Mutations in a minibinder designed against a bacterial DUF1972 domain

An aspartate, set among isoleucines and a valine on one helix, stands out in the largely hydrophobic site on this target, a bacterial DUF1972 domain-containing protein. Beside that helix runs a β-strand that ends in a loop bearing an arginine. All structures and outcomes described here are computed by modelling, and none has been verified by experiment.

Target sequence: MKQSVYIIGSKGIPAKYGGFETFVEKLTEYQKDSNIQYYVACMRENSAKSGITDDQFEHNGAICFNIDVPNIGPARAIAYDIAAVNKAIELAKKNKDEAPIFYVLACRIGPFISGLKKKFVQSEAVCW

Starting binder, 80 residues: QNFKGFKGIKYMKVEPIGEDVWEATLISEKGVTVIVIADKETLKEAKEYFGYEEDEDETEDEKEINLLLFIASIFLKIIN

The predicted pose of the binder on its target:
């Protein structure tokens, strides 16, 4: 059975720009045919820039799900994260995920990407 | 260790992973894992959003760690 991993907090994929977004793009690209099923939360407005209007779509083998994010000022990022987690829980229950992992990226700026990269690279190395 | 106000957590860890960046890992008794990575700015926003009151007897690091644990436990409670 595949391990489900829900990625929360990035603007989503497909990604052309952005620290977290390009990191998630590469992560999902390299994980094809792995024992991991990625689910990636996406801001609906971001997906629309790629011409994607469906509530859910596939990219790099990841199941991407769009979230409507209210424009409520400084708490917008936290509201997005909460909305995305709620939707991810619905998906996990629907898919009968037994032990899902929820990864919440609540950092604003990609200067922390090297730390994230090291963590994921070490996990892949252990798996080989 | 018992986590205040949150039953059903079997594993809990907080560690720094960068300059002013913390990672909290919580695993429920059901085996659900929540990992939250937050910086200082995000913690300030979350404190206001949730109306979180800090304990004045805590150090600044303890305040930030406890806030992050509170946030992570909210996500885990939503899962339950």
């Amino acid at each position: 059975m595949k391990q489900s991993v829900y990625i929360i907090g990035s603007k989503g994929i497909p990604a052309k720009y952005g620290g977290f977004e390009t990191f998630v793009e590469k992560l999902t690209e390299y994980q094809k045919d792995s024992n991991i099923q990625y689910y990636v939360a996406c801001m609906r407005e971001n997906s629309a820039k790629s011409g994607i209007t469906d509530d859910q779509f596939e990219h790099n083998g990841a199941i991407c799900f769009n979230i409507d994010v209210p424009n409520i000022g400084p708490a917008r990022a936290i509201a997005y994260d909460i909305a995305a987690v709620n939707k991810a829980i619905e998906l996990a229950k629907k898919n009968k995920d037994e032990a899902p992992i929820f990864y919440v990226l609540a950092c604003r700026i990609g200067p922390f990407i090297s730390g994230l990269k090291k963590k994921f690279v070490q996990s892949e190395a252990v798996c080989w | 260790q018992n986590f205040k106000g949150f039953k059903g957590i079997k594993y809990m860890k907080v560690e720094p992973i960068g300059e002013d960046v913390w990672e909290a890992t919580l695993i429920s008794e059901k085996g659900v894992t929540v990992i939250v990575i937050a910086d200082k700015e995000t913690l300030k926003e979350a404190k206001e959003y949730f109306g979180y009151e800090e304990d004045e007897d805590e150090t600044e690091d303890e305040k930030e760690i406890n806030l992050l644990l509170f946030i992570a436990s909210i996500f885990l409670k939503i899962i339950n």

The binder's third strand pairs with the target's strand through backbone hydrogen bonds, from binder Thr33, Ile35 and Ile37 to target Pro100, Phe102, Val104 and Ala106. The binder's two helices cover the target's helical face around Ile78, Asp81, Ile82 and Val85. Mutations always refer to the binder, and each design is made from and compared with the template, meaning the best design so far.

The first design combines E23D, G31F and F75R, and its predicted affinity is severely compromised. The model cannot place it reliably on the target. In the template, binder Glu23 forms a salt bridge with target Lys119, Gly31 grazes target Ala99 and Pro100, and Phe75 rests on target Asp81, Ile82, Val85 and Val104. Burying arginine in that mostly nonpolar patch is plausibly costly, although the shorter acid or the added ring could also be responsible.

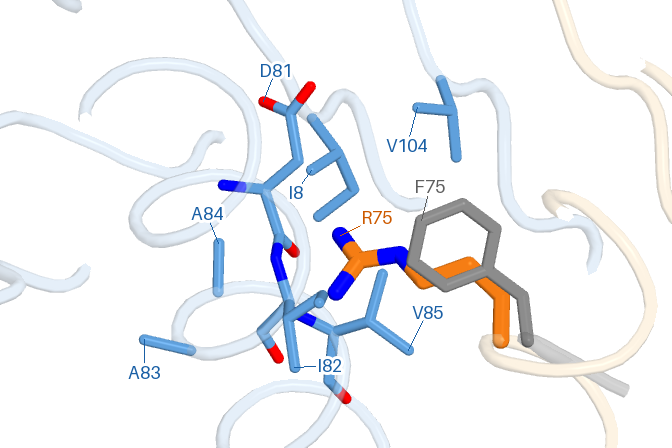
F75R laid onto the template's pose near target Asp81, Ile82, Val85 and Val104, with the old side chain gray, the new one orange and target residues blue. Only one of the repeated predictions is pictured each time, with dashes for its possible hydrogen bonds; the discussion ignores those that don't recur across predictions.

With V36L, A38K and I78N, predicted affinity falls sharply, and no dependable pose emerges. Binder Val36 and Ala38 lie on the pairing strand, against target Val104 and close to Ala106 respectively, while binder Ile78 touches target Ile89. Longer side chains may crowd the paired strands, and asparagine is a poor partner for isoleucine.

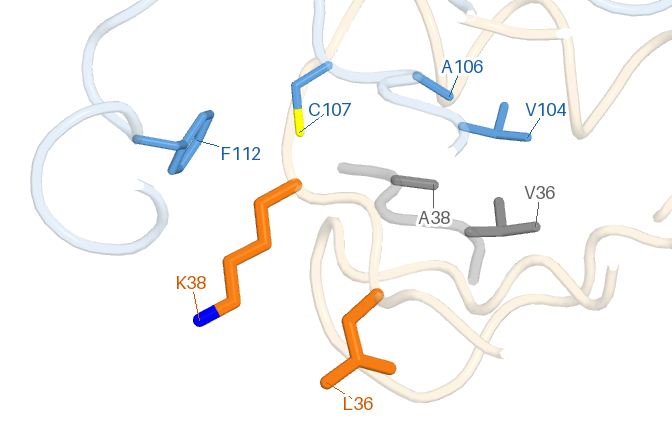
V36L and A38K laid onto the template's pose beside target Val104, Ala106 and Cys107.

F75Y alone makes predicted binding stronger. The ring, on the binder's second helix, stays on target Ile82, Val85 and Val104 but loses contact with Asp81. Elsewhere, binder Val21, Ile37 and Ala38 gain packing on target Pro111, Cys107 and Ala106 respectively, while binder Glu45 loses its salt bridge to target Arg108. The hydroxyl has no evident hydrogen-bond partner on the target, so the benefit may come from a small change in how the binder sits. This design becomes the template.

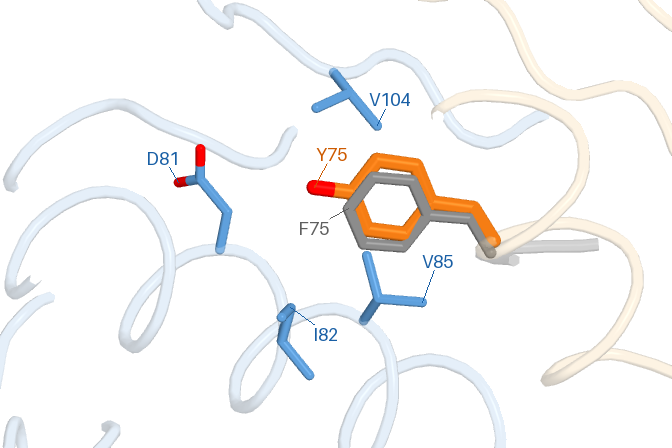
F75Y with target Asp81, Ile82, Val85 and Val104.

The set G18F, D39W and I78T greatly weakens predicted affinity and leaves the binding mode unresolved. Binder Asp39, at the end of the pairing strand, had packed on target Cys107 and Pro111 and engaged Arg108 through both a salt bridge and a hydrogen bond to its backbone. Tryptophan cannot supply that charge. The design also adds bulk near target Gly115 and Lys118 and puts a more polar residue opposite Ile89, so the cause is uncertain.

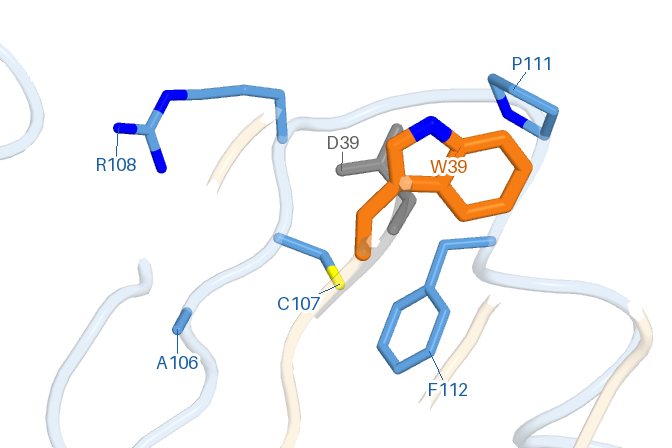
D39W near target Cys107, Arg108 and Pro111.

Applied together, G5L, I37V and E54D are predicted to be roughly neutral. Binder positions 5 and 54 lie in loops with no persistent target contact. Val37 keeps the backbone hydrogen bonds and the packing on target Tyr103 and Phe112, giving up Cys107, and the salt bridge to target Arg108 passes from binder Asp39 to Glu45. A slightly smaller β-branched residue seems to serve about as well, and the template is unchanged.

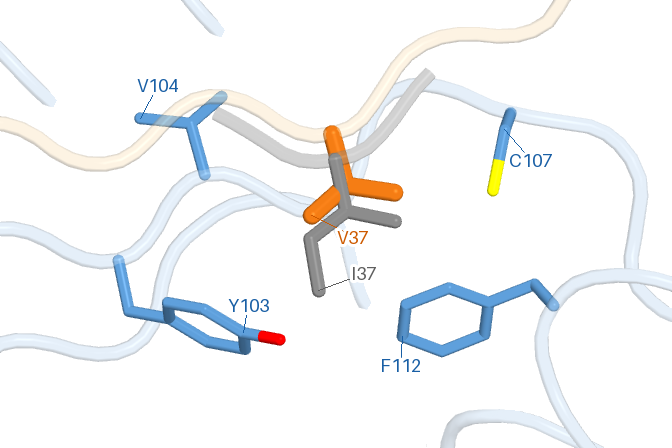
I37V with target Tyr103, Val104, Cys107 and Phe112.

The design carrying E23L, D39Y and A46I shows a large loss in predicted affinity. It removes the binder acids paired with target Lys119 and Arg108, and enlarges a first-helix residue that only brushed target Ile78. The lost charge pairs are a reasonable suspect, but without a trustworthy model of the complex the effects cannot be separated.

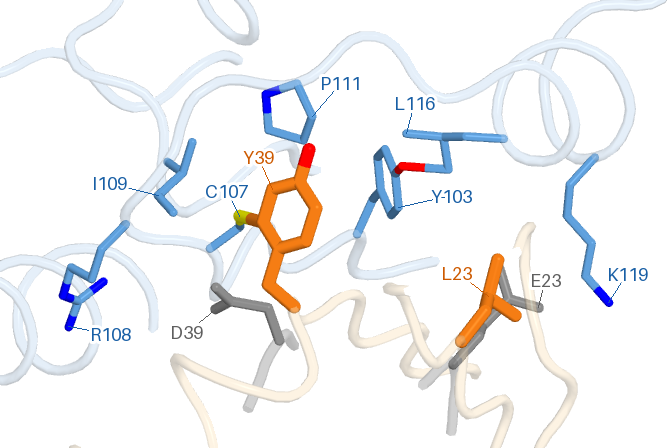
D39Y and E23L near target Tyr103, Cys107, Arg108 and Lys119.

For I37Y, D39Y and F50V, predicted affinity is far lower, and the binder again finds no settled position. A tyrosine may be too large for the space that binder Ile37 fills between target Tyr103, Cys107 and Phe112. The acid facing target Arg108 is also gone, and valine has less reach than binder Phe50, which lay on target Ile78 and Ile82.

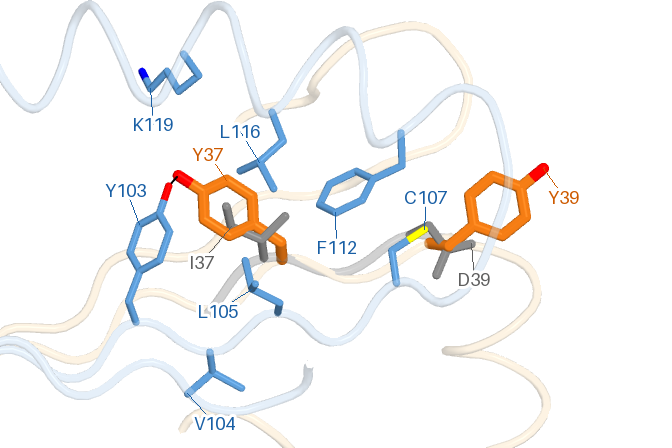
I37Y and D39Y near target Tyr103, Cys107 and Phe112.

When the binder receives E23K, I37S and T42V, its predicted affinity falls. Binder Lys23 cannot form the salt bridge with target Lys119 and only skims Tyr103. Ser37 preserves the backbone pairing but loses the packing on target Tyr103, Cys107 and Phe112. Binder Val42 stays on target Ala106 and adds Arg108. The pairing apparently needs support from side chains, though the shares of the lost charge pair and lost packing are unknown.

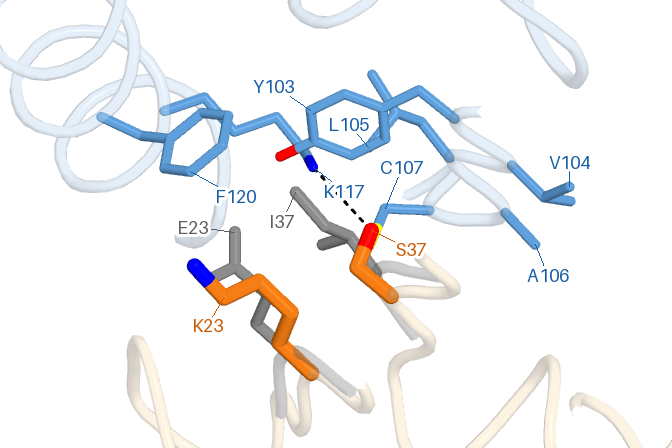
I37S and E23K with target Tyr103, Val104, Ala106 and Cys107.

V21I, V32S and F50L make predicted binding weaker. Binder Ile21 keeps target Cys107 and trades Pro111 for Phe112. Ser32 loses the hold that valine had on target Pro100 and Phe102, and Leu50 no longer rests on target Ile78 or Ile82. Binder Ala46 and Tyr49 pick up target Ile78 and Ala79 respectively, but this seems not to offset the reduced hydrophobic cover.

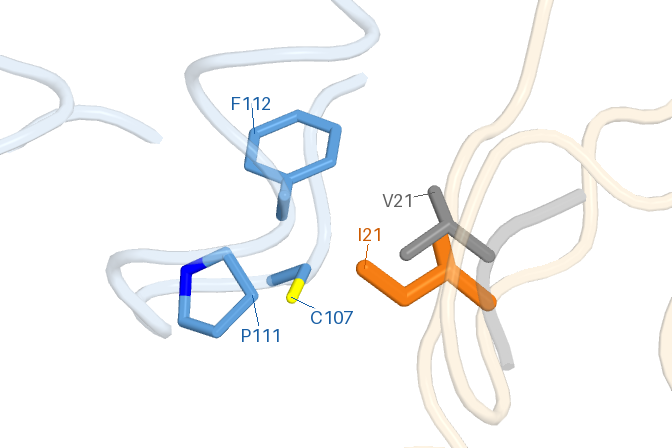
V21I with target Cys107, Pro111 and Phe112.

Combining K30E, T42I and Y75F lowers predicted affinity. Binder position 30 remains at the fringe of target Glu98, now with a like charge, and Ile42 touches target Ala106 as threonine did. Phe75 regains target Asp81, while the packing of binder Val21 on target Pro111 and of binder Ala38 on target Ala106 disappears. Both contacts arrived with Tyr75, which points to the reversion without isolating it.

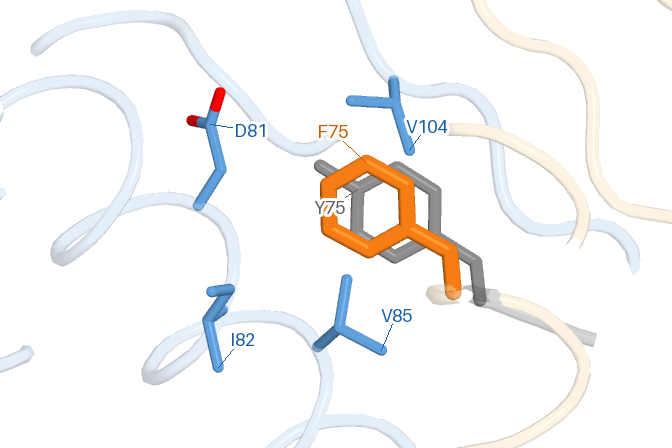
Y75F alongside target Asp81, Ile82, Val85 and Val104.

Introduced together, V32T, I37V and A46L are predicted to benefit binding. Binder Thr32 keeps target Phe102 but releases Pro100, and Val37 retains the contacts of isoleucine. Leu46 packs on target Ile78, which alanine scarcely reached, while binder Phe50 withdraws from it. Binder Glu23 also gains a hydrogen bond to target Tyr103. Since I37V appeared earlier in a neutral design, better filling at position 46 is an attractive but unproven explanation. All three mutations pass into the new template.

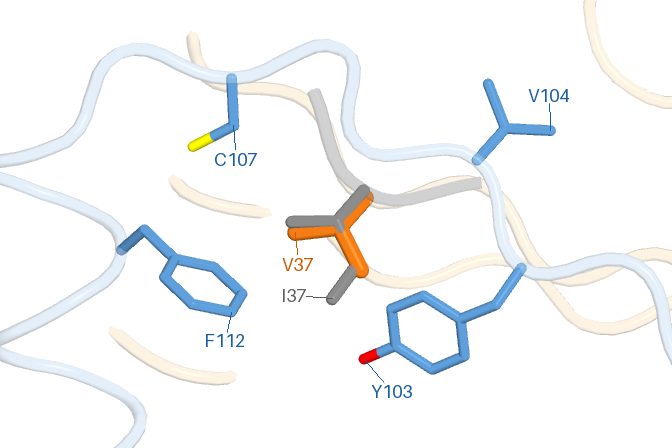
I37V among target Tyr103, Val104, Cys107 and Phe112.

Y75F on its own brings a loss in predicted affinity. Binder Phe75 keeps target Val85 and Val104 and exchanges Ile82 for Asp81. This isolates a preference for tyrosine, though the contacts do not fully explain it, since phenylalanine did reach Ile82 in earlier designs.

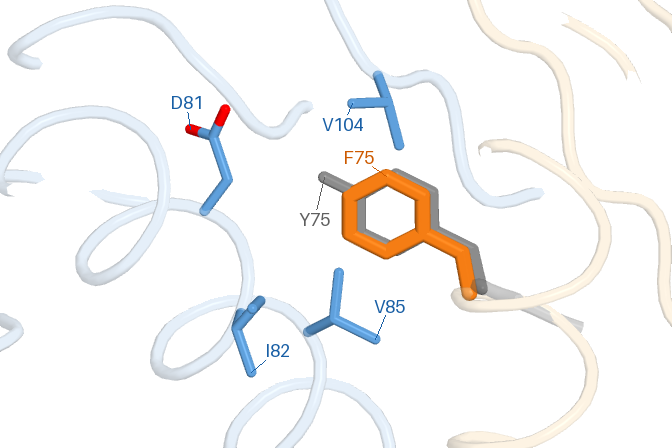
Y75F facing target Asp81, Ile82, Val85 and Val104.

With the single mutation A38K, predicted affinity is drastically reduced, and no credible complex is obtained. Binder Ala38 had fitted against target Ala106 beside the paired backbones. A long, charged side chain probably cannot be housed there, and this substitution could by itself account for the result of the second design, which shared it.

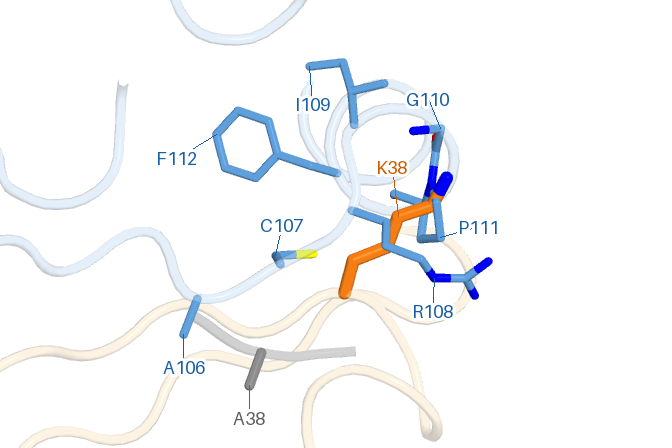
A38K laid onto the template's pose near target Ala106, Cys107 and Arg108.

After E23T, E45Q and Y75T, predicted affinity drops steeply and the binder's placement becomes uncertain. Binder Glu23 had bonded to target Tyr103 and Lys119, whereas Glu45 made only glancing contact with target Ile78. Threonine lacks the charge and reach of Glu23, and is probably too small to replace the Tyr75 ring across target Ile82, Val85 and Val104. Either loss could matter.

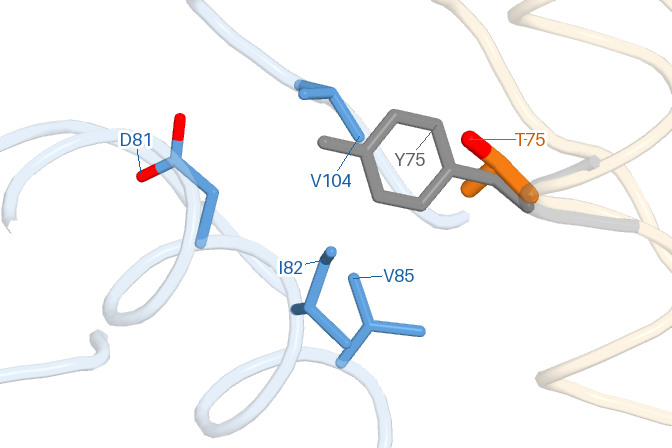
Y75T laid onto the template's pose near target Ile82, Val85 and Val104.

V37K alone makes predicted binding much weaker. Binder Lys37 keeps the backbone pairing, packs on target Tyr103 and Leu105, and even hydrogen-bonds to Tyr103. However, it leaves target Cys107 and Phe112, and binder Val21 loses target Cys107 and Pro111. The likely reading is that a charge disrupts this nonpolar cluster at a cost the new hydrogen bond cannot repay.

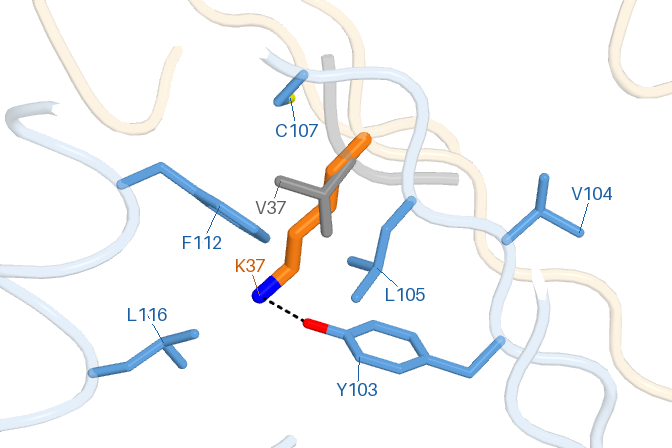
V37K with target Tyr103, Leu105, Cys107 and Phe112.

The combination of D20N, L46Y and E54D improves predicted affinity. Binder positions 20 and 54 have no lasting target contact before or after. Tyr46 keeps target Ile78, extends to Ala106 and hydrogen-bonds to Asp81, offering both a nonpolar ring and a partner for the acid. Binder Thr42 gains a hydrogen bond to the backbone of target Ala106, and binder Val21 takes up target Phe112 as Val37 releases it and Cys107. L46Y is the likeliest contributor, although it is not tested alone. All three mutations are kept.

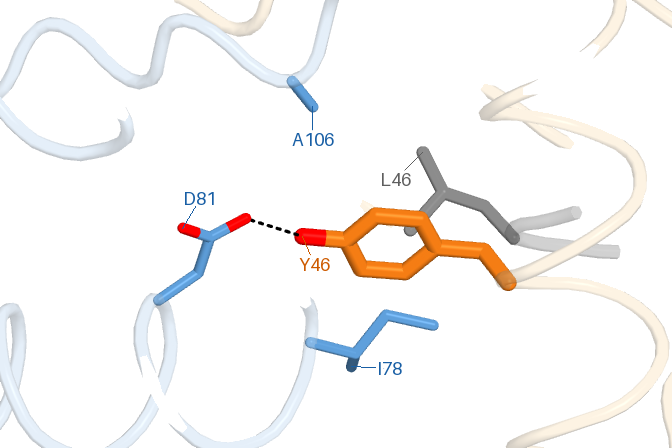
L46Y with target Ile78, Asp81 and Ala106.

This last design is the best overall, with a confidently modelled interface and far better predicted binding than the start. It carries D20N, V32T, I37V, A46Y, E54D and F75Y.

Final binder: QNFKGFKGIKYMKVEPIGENVWEATLISEKGTTVIVVADKETLKEYKEYFGYEDDEDETEDEKEINLLLFIASIYLKIIN

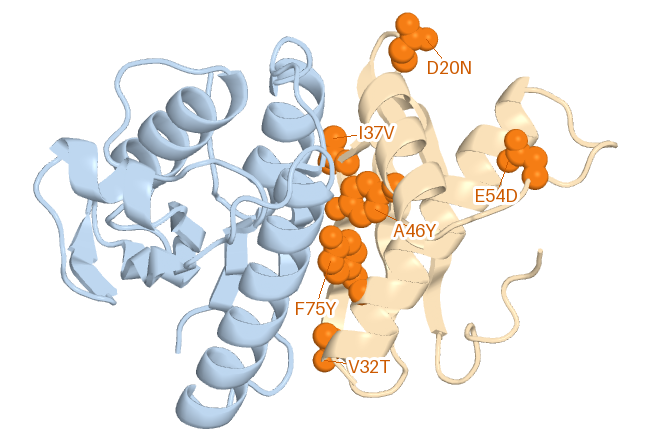
The final complex, with the target pale blue, the binder pale orange and side chains that differ from the start as orange spheres.

The predictions favor a binder that pairs a strand with the target from Pro100 to Ala106 and supports it with compact nonpolar side chains: valine or isoleucine at binder position 37 against target Tyr103, alanine at 38 against target Ala106, and valine at 21 by target Cys107 and Phe112. On the helical face they favor aromatic rings, most clearly tyrosine at 75 over target Ile82, Val85 and Val104, and probably tyrosine at 46, covering target Ile78 while bonding to Asp81. Binder Tyr49 and Ile79 extend this cover to target Ala75 and Ile89. At the rim, the favored designs keep Glu23 opposite target Lys119, and Asp39 and Glu45 near target Arg108.

The clearest things to avoid, by these predictions, are lysine at binder position 37 or 38 and loss of the tyrosine hydroxyl at 75. Replacing Glu23, putting an aromatic at 39, removing the ring at 50 or 75, and making binder position 78 polar also accompany weaker predicted binding, but only in combination with other mutations.